# Antibody variants against a phosphotransferase EIIB protein

The target is a phosphotransferase system EIIB component type 2/3 domain-containing protein from Bacillota.

Target sequence: MQSKRKILVICALGYATSTMIKKTIEDFLKEKGISGWKVDAVGLNMSEGPVKDAAVIVSSLELNPKDYAVPIVNGISLISGINKEGALKEILELVQKAEAANG

Starting antibody Fv, numbered sequentially along each chain: VH: EVQLLESGGGLVQPGGSLRLSCAASGFTFSDSDFSWVRQAPGKGLEWVSSINSYDGKTYYADSVKGRFTISRDNSKNTLYLQMNSLRAEDTAVYYCARSSEDEYGALLGMQVWGQGTTVTVSS VL: QAVLTQPASLSASPGASASLTCTLRSGISVRFNFIYWYQQKPGSPPQYLLRYLTDSEKQQGSGVPSRFSGSKDASANAGILLISGLQSEDEADYYCMIHRGNGRVFGGGTKLTVL

Modelled complex:
Amino acid sequence: MQSKRKILVICALGYATSTMIKKTIEDFLKEKGISGWKVDAVGLNMSEGPVKDAAVIVSSLELNPKDYAVPIVNGISLISGINKEGALKEILELVQKAEAANG
Amino acid sequence: EVQLLESGGGLVQPGGSLRLSCAASGFTFSDSDFSWVRQAPGKGLEWVSSINSYDGKTYYADSVKGRFTISRDNSKNTLYLQMNSLRAEDTAVYYCARSSEDEYGALLGMQVWGQGTTVTVSS
Amino acid sequence: QAVLTQPASLSASPGASASLTCTLRSGISVRFNFIYWYQQKPGSPPQYLLRYLTDSEKQQGSGVPSRFSGSKDASANAGILLISGLQSEDEADYYCMIHRGNGRVFGGGTKLTVL
Repeated sequence: MQSKRKILVICALGYATSTMIKKTIEDFLKEKGISGWKVDAVGLNMSEGPVKDAAVIVSSLELNPKDYAVPIVNGISLISGINKEGALKEILELVQKAEAANG
Repeated sequence: EVQLLESGGGLVQPGGSLRLSCAASGFTFSDSDFSWVRQAPGKGLEWVSSINSYDGKTYYADSVKGRFTISRDNSKNTLYLQMNSLRAEDTAVYYCARSSEDEYGALLGMQVWGQGTTVTVSS
Repeated sequence: QAVLTQPASLSASPGASASLTCTLRSGISVRFNFIYWYQQKPGSPPQYLLRYLTDSEKQQGSGVPSRFSGSKDASANAGILLISGLQSEDEADYYCMIHRGNGRVFGGGTKLTVL
């Protein structure tokens, strides 16, 4: 079973932060002409189920990578603006890798 | 100086009502999340209610839902708890507490607490 | 079944360490929850000590000494508050807390005696 084309944004509580990250990623994918990807946001304490069908996690928290089967990108950069381009480049690379793997 | 000062506690009969107030100073009231937490004599802490700053939504423990109402008046820097249909098990010290998010949106603990106000529900 | 379970009491000697546990109910994973800790001395309101998710995602309360630290025992589904170098002033009640949706749940508290 292949991972779906889903980016999961994980934040603590406080939907304003997760909404900002989600919107930033959606705008970036649209700018790059990438379609077919879903961007969902969830609080950490509700994330255990949703992570199972994600291809990429973008997190405002420093999560333990051992708890996750997919790459985790630092979402703080998308909020702060510091190294935002680097975080978006990483997301793009992971999206492209996932698309290549799915053929 | 950051302060929270509760008032409005007292003795009330079962079925009665009280309104608690929490006067705040030393911080931007409208940007803070607030909670009421109670502690029955000799017992532990019990969360009662919270109100979010960013969307104004209110949340309640099941034990008080439908009887208690949290509200805030940003013009007076005051948090309120309206308590109706009071029961003996509502007897407790009631604390107001302030929470804030860190710079990255992760919710910090309840960092500022008032001294508490005592509510006694007794025949 | 309580959402959070803490032992009612714990004793330790001055200068030693105390390890206070907060066990989450089956079906609620400690791995996906911040564990918040509060200290309460007799006659006083609670004070926030710290929160802990991972070693890289934690936060110490203002003015809380570094001898207070958080950790987790994933196999026991528990949060842990470690207090090293115990002092007589650490004698207090200690509460853990987690978020449940938009609500909050406290443990029953542990009375720490330093003797």

All structures and binding outcomes here are computed predictions, and none has been measured in an assay.

Step 1. Q: What does light-chain E57L, in CDR-L2, do to the starting design? A: The variant is predicted to bind worse. Light-chain Glu57 rests against target Leu61 and hydrogen-bonds to the backbone of target Glu62, but with leucine the antibody cannot be placed reliably. Leucine offers a greasy surface and no side-chain hydrogen bonds, so this spot may need more than packing alone. The starting design remains the running best.

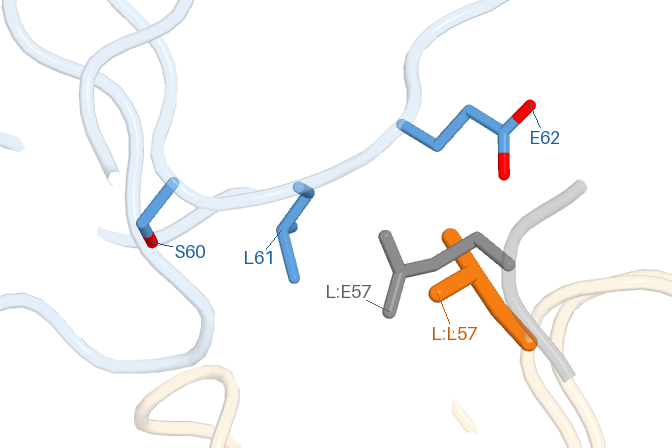
Light-chain E57L beside target Ser60, Leu61 and Glu62, with the old side chain gray, the new one orange and the target's residues blue. In every panel, a dashed line is a polar contact in that particular model; the description keeps to bonds found in a majority of the models.

Step 2. Q: How does heavy-chain Y54L + light-chain R31M + light-chain F34Y fare, spanning CDR-H2 and CDR-L1? A: It comes out behind in the prediction and is dropped. Beforehand, heavy-chain Tyr54 grazes target Tyr15, light-chain Arg31 forms a salt bridge with target Asp67, and light-chain Phe34 lies against target Leu44 and Leu61. Afterward, the binding geometry is uncertain. Losing the charge pair or pushing a hydroxyl toward two leucines could each hurt, but no single swap can take the blame.

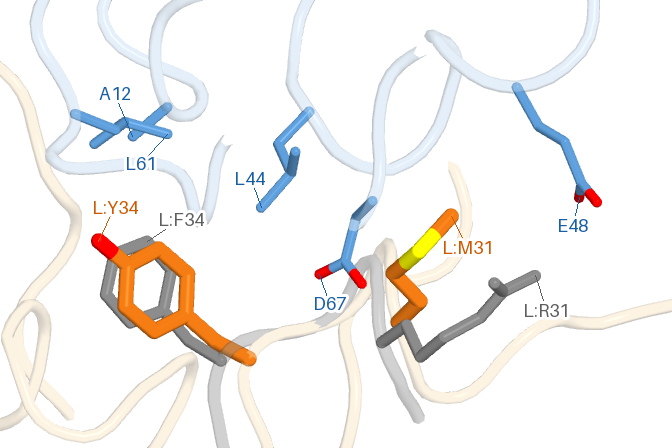
Light-chain F34Y and R31M with target Ala12, Leu44, Glu48, Leu61 and Asp67.

Step 3. Q: What comes of heavy-chain G56D, in CDR-H2? A: Predicted binding is essentially unchanged. Neither glycine nor aspartate keeps a consistent contact with the target, so the added charge probably has nothing there to attract or repel. The running best retains glycine.

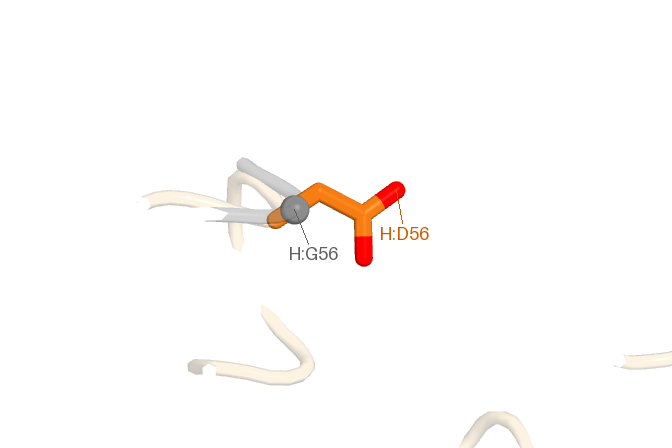
Heavy-chain G56D, with no target residue near enough to draw.

Step 4. Q: What happens when light-chain L53V shortens a side chain in CDR-L2? A: The two designs come out about level in the prediction. Valine sits against target Leu44 as leucine does, suggesting that either aliphatic residue can serve. Elsewhere, light-chain Phe32 gains a backbone-to-backbone hydrogen bond with target Asn45, and light-chain Phe34 reaches target Ala12. These additions bring no clear advantage, and the swap is not kept.

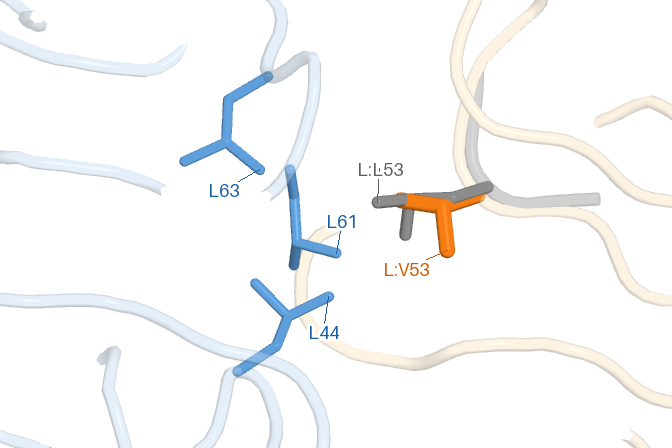
Light-chain L53V near target Leu44, Leu61 and Leu63.

Step 5. Q: What is the effect of heavy-chain A106N + light-chain G101M + light-chain N102Y, across CDR-H3 and CDR-L3? A: Predicted binding is improved, and this becomes the running best. Heavy-chain Ala106 only brushes target Ala12 and Leu61, whereas asparagine nestles against target Ala12 and hydrogen-bonds to its backbone and to target Ser60. An amide, able to both donate and accept hydrogen bonds, suits such polar loop atoms. Light-chain Gly101 skims target Leu13 and Asn45, while methionine bonds through its backbone to target Asn45 and leans on target Met46. Light-chain Asn102 has no lasting partner, but the larger tyrosine ring meets a hydrophobic patch of target Leu13, Tyr15 and Met46. All three swaps add contacts, and this step cannot divide the credit.

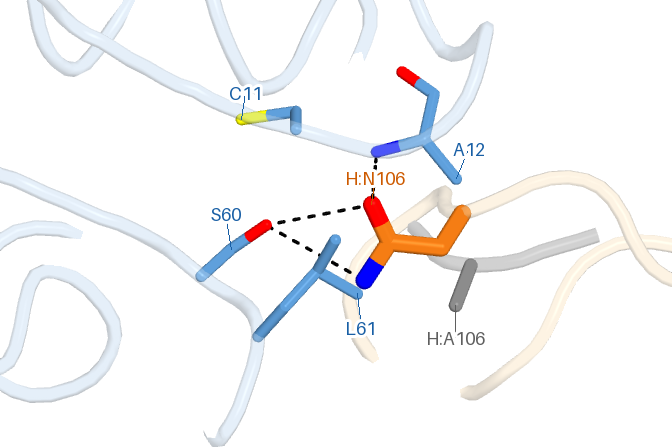
Heavy-chain A106N with target Cys11, Ala12, Ser60 and Leu61.

Step 6. Q: How does heavy-chain Q111D, in CDR-H3, compare with the running best? A: The predicted effect is roughly neutral, so glutamine stays. Neither residue engages the target steadily. Heavy-chain Tyr54 loses its packing against target Tyr15, and light-chain Tyr102 its packing against target Leu13, which suggests that the design does not depend heavily on those particular contacts.

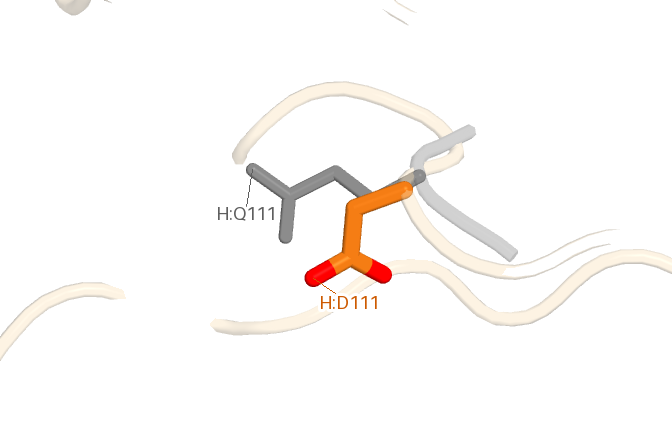
Heavy-chain Q111D, with no target residue within drawing distance.

Step 7. Q: What does light-chain M101L do in CDR-L3? A: It is predicted to bind worse and is set aside. Leucine keeps both the backbone hydrogen bond to target Asn45 and the packing against target Met46, so the contacts do not explain the decline. One possibility is that a branched side chain is harder to accommodate here than flexible methionine.

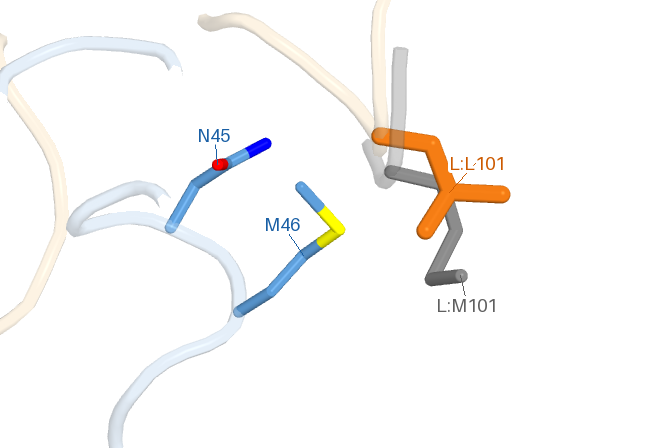
Light-chain M101L beside target Asn45 and Met46.

Step 8. Q: Where does light-chain N33S, in CDR-L1, leave the design? A: Far behind in the prediction. Light-chain Asn33 makes only glancing contact with target Leu44 and Asn45, yet the serine variant has no dependable bound position. So faint a contact does not account for the loss. Asparagine may help shape the loop that presents its neighbors, light-chain Phe32 and Phe34, and it stays in the running best.

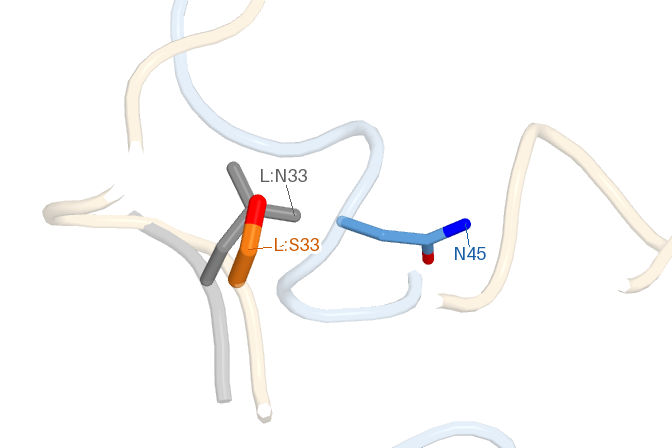
Light-chain N33S next to target Asn45.

Step 9. Q: What follows from heavy-chain E101H, in CDR-H3? A: The variant comes out ahead in the prediction and becomes the running best. Neither glutamate nor histidine holds a stable contact with the target, so direct interactions offer no explanation. Removing a negative charge from an acidic stretch of the loop might alter its shape or electrostatics, though that is conjecture.

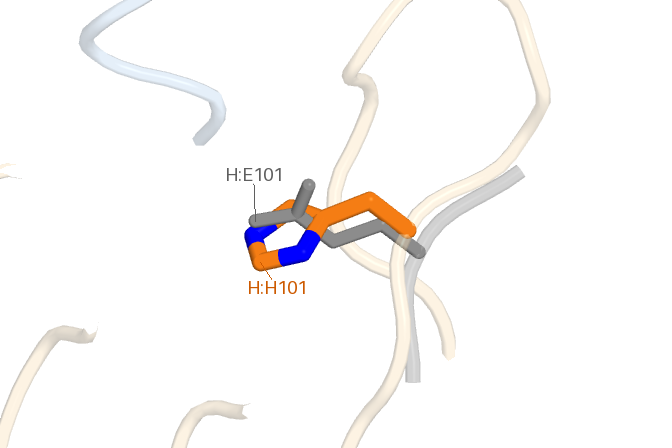
Heavy-chain E101H, with no target residue close enough to show.

Step 10. Q: How does the design respond to light-chain F32M, in CDR-L1? A: Predicted binding is sharply reduced. Light-chain Phe32 lies against target Glu48 and Tyr68, and with methionine no convincing complex emerges. Both side chains are hydrophobic, so the flat, rigid ring is probably what matters beside the target's tyrosine. Phenylalanine is retained.

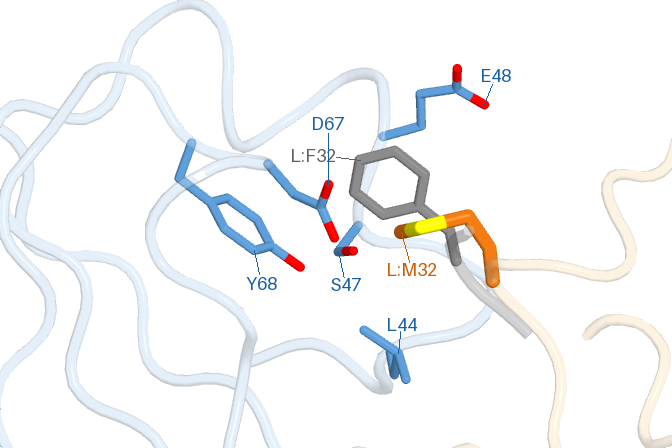
Light-chain F32M among target Leu44, Ser47, Glu48, Asp67 and Tyr68.

Step 11. Q: What about heavy-chain L107W + light-chain R31Y + light-chain M101I, in CDR-H3, CDR-L1 and CDR-L3? A: The predicted effect is strongly negative, and none of the swaps is kept. In the running best, heavy-chain Leu107 touches target Leu13, light-chain Arg31 pairs with target Asp67, and light-chain Met101 engages target Asn45 and Met46. The variant's placement is too uncertain to assign new contacts. Tryptophan's bulk, the missing positive charge and isoleucine's branching near the backbone are all plausible causes that cannot be separated here.

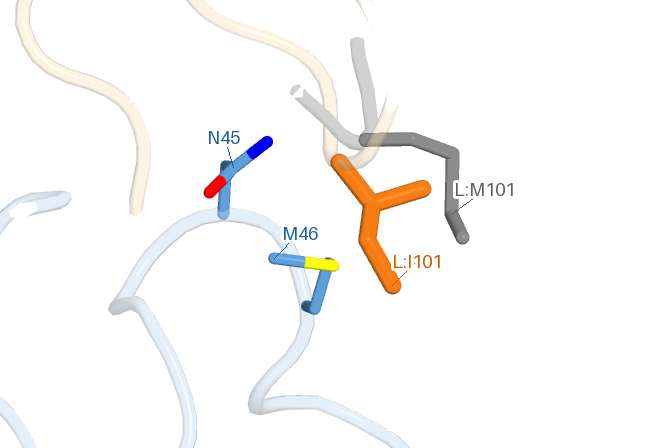
Light-chain M101I, laid onto the earlier design's pose, with target Asn45 and Met46.

Step 12. Q: What happens when light-chain F34W enlarges a ring in CDR-L1? A: The design is predicted to bind much worse. In the running best, light-chain Phe34 fits against target Ala12, Leu44 and Leu61, whereas tryptophan leaves the docking unresolved. These nonpolar loop residues seem to outline a space that accepts a phenyl ring and little more, consistent with the tyrosine-containing variant in step 2. The swap is discarded.

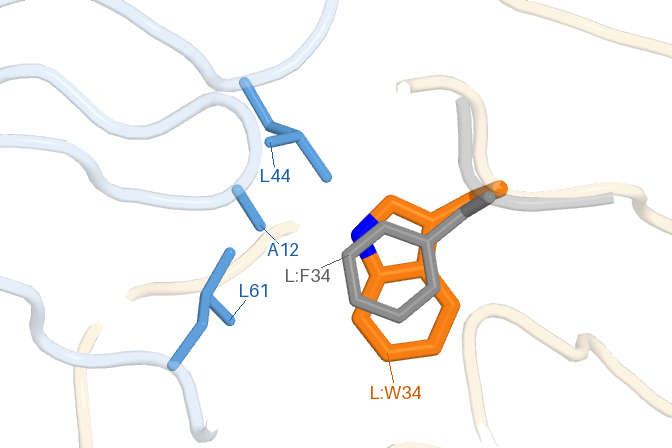
Light-chain F34W with target Ala12, Leu44 and Leu61.

Step 13. Q: How does light-chain M101G, in CDR-L3, turn out? A: It is predicted to bind better and becomes the running best. Returning to the starting glycine gives up packing against target Met46 but preserves the backbone hydrogen bond to target Asn45, and heavy-chain Asn106 now also reaches target Leu61. With glycine ahead of methionine, and methionine ahead of leucine, this position appears to work through its backbone. The gain in step 5 therefore probably comes from one or both of the other swaps.

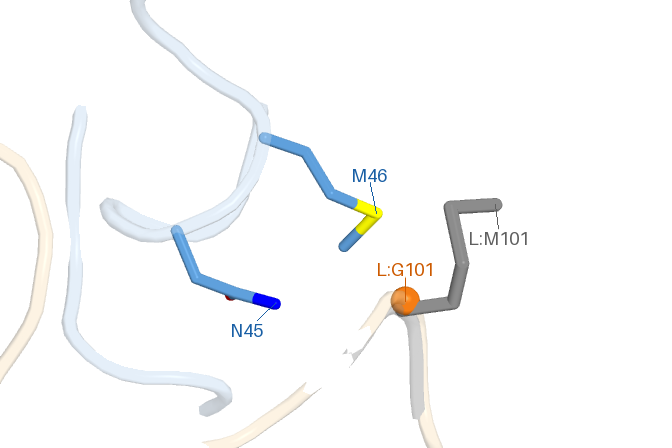
Light-chain M101G beside target Asn45 and Met46.

Step 14. Q: What is the result of heavy-chain L107D, in CDR-H3? A: Predicted binding is reduced, so leucine stays. Its hydrophobic contact with target Leu13 gives way to a marginal touch between aspartate and target Ala12, and heavy-chain Tyr54 loses its packing against target Tyr15. A short, charged side chain is costly to shield from water and is likely a poor partner for the target's leucine.

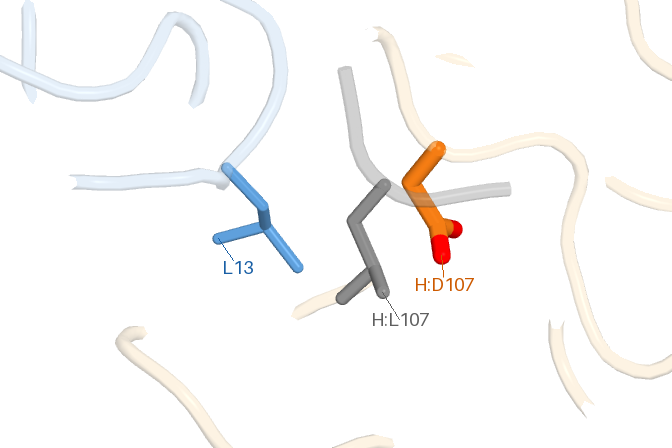
Heavy-chain L107D next to target Leu13.

Step 15. Q: What does reversing a charge with light-chain E57R do in CDR-L2? A: The variant falls well behind in the prediction. Both residues lie against target Leu61 and Glu62, but arginine hydrogen-bonds to the backbone of target Ser60 instead of Glu62. Heavy-chain Asn106 also loses its contact with target Leu61. Together with the leucine in step 1, this suggests that glutamate's particular reach, charge and hydrogen bond suit this loop. The running best keeps it.

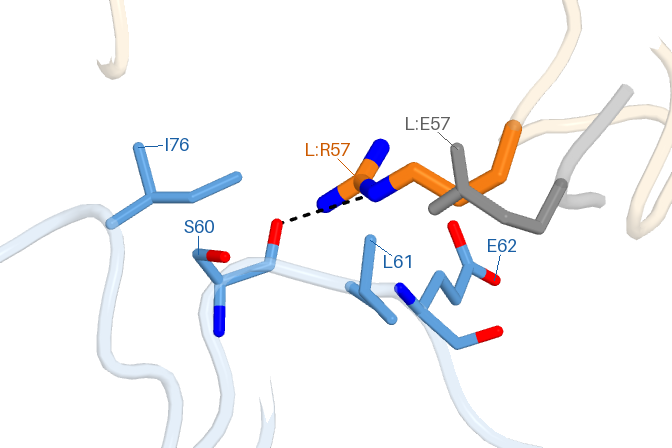
Light-chain E57R with target Ser60, Leu61, Glu62 and Ile76.

Step 16. Q: How does heavy-chain D33S, in CDR-H1, perform? A: The predicted effect is negative, and the swap is left out. Aspartate only just reaches target Tyr15, while serine makes no persistent contact. Heavy-chain Asn52 also stops packing against that tyrosine, so the aspartate may help by positioning nearby antibody residues.

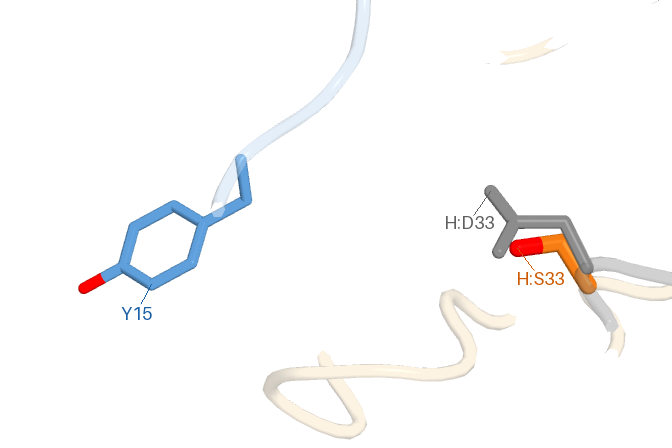
Heavy-chain D33S near target Tyr15.

The best design overall is the one from step 13, which differs from the start by heavy-chain E101H + heavy-chain A106N + light-chain N102Y. It is predicted to bind far better than the starting design, and its interface is modelled with moderate confidence.

Final sequence: VH: EVQLLESGGGLVQPGGSLRLSCAASGFTFSDSDFSWVRQAPGKGLEWVSSINSYDGKTYYADSVKGRFTISRDNSKNTLYLQMNSLRAEDTAVYYCARSSHDEYGNLLGMQVWGQGTTVTVSS VL: QAVLTQPASLSASPGASASLTCTLRSGISVRFNFIYWYQQKPGSPPQYLLRYLTDSEKQQGSGVPSRFSGSKDASANAGILLISGLQSEDEADYYCMIHRGYGRVFGGGTKLTVL

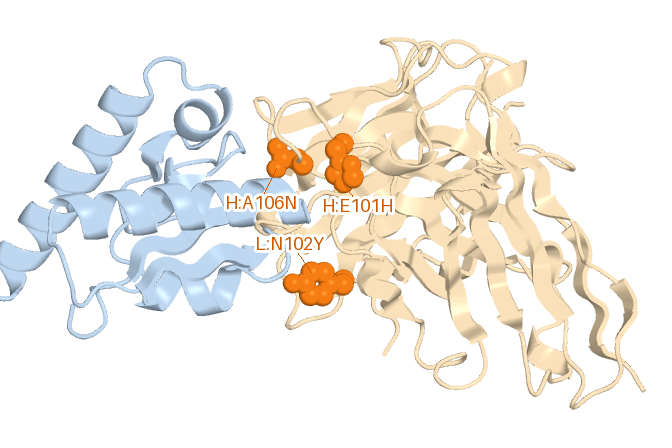
The whole final complex, with the target pale blue, the antibody pale orange and the side chains that differ from the start as orange spheres.

For this target, the predictions favor well-sized hydrophobic side chains. Light-chain Phe34 covers target Ala12, Leu44 and Leu61, and light-chain Phe32 meets target Glu48 and Tyr68. Heavy-chain Leu107 rests on target Leu13, while light-chain Tyr102 spans target Leu13, Tyr15 and Met46. Light-chain position 53 accepts leucine or valine.

They also favor specific polar partners: light-chain Glu57 for the backbone of target Glu62, heavy-chain Asn106 for target Ala12 and Ser60, light-chain Arg31 for target Asp67, and the backbone of light-chain Gly101 for target Asn45. Support for heavy-chain Asn106 and light-chain Arg31 and Tyr102 comes only from combined swaps. Light-chain Asn33 and heavy-chain Asp33 and His101 are preferred despite little or no direct contact.

On the light chain, the predictions argue against enlarging Phe34, trading the ring of Phe32 for a flexible chain, shortening Asn33, making Glu57 greasy or positive, or adding bulk at position 101. On the heavy chain, they argue against an acid in place of Leu107 or serine in place of Asp33.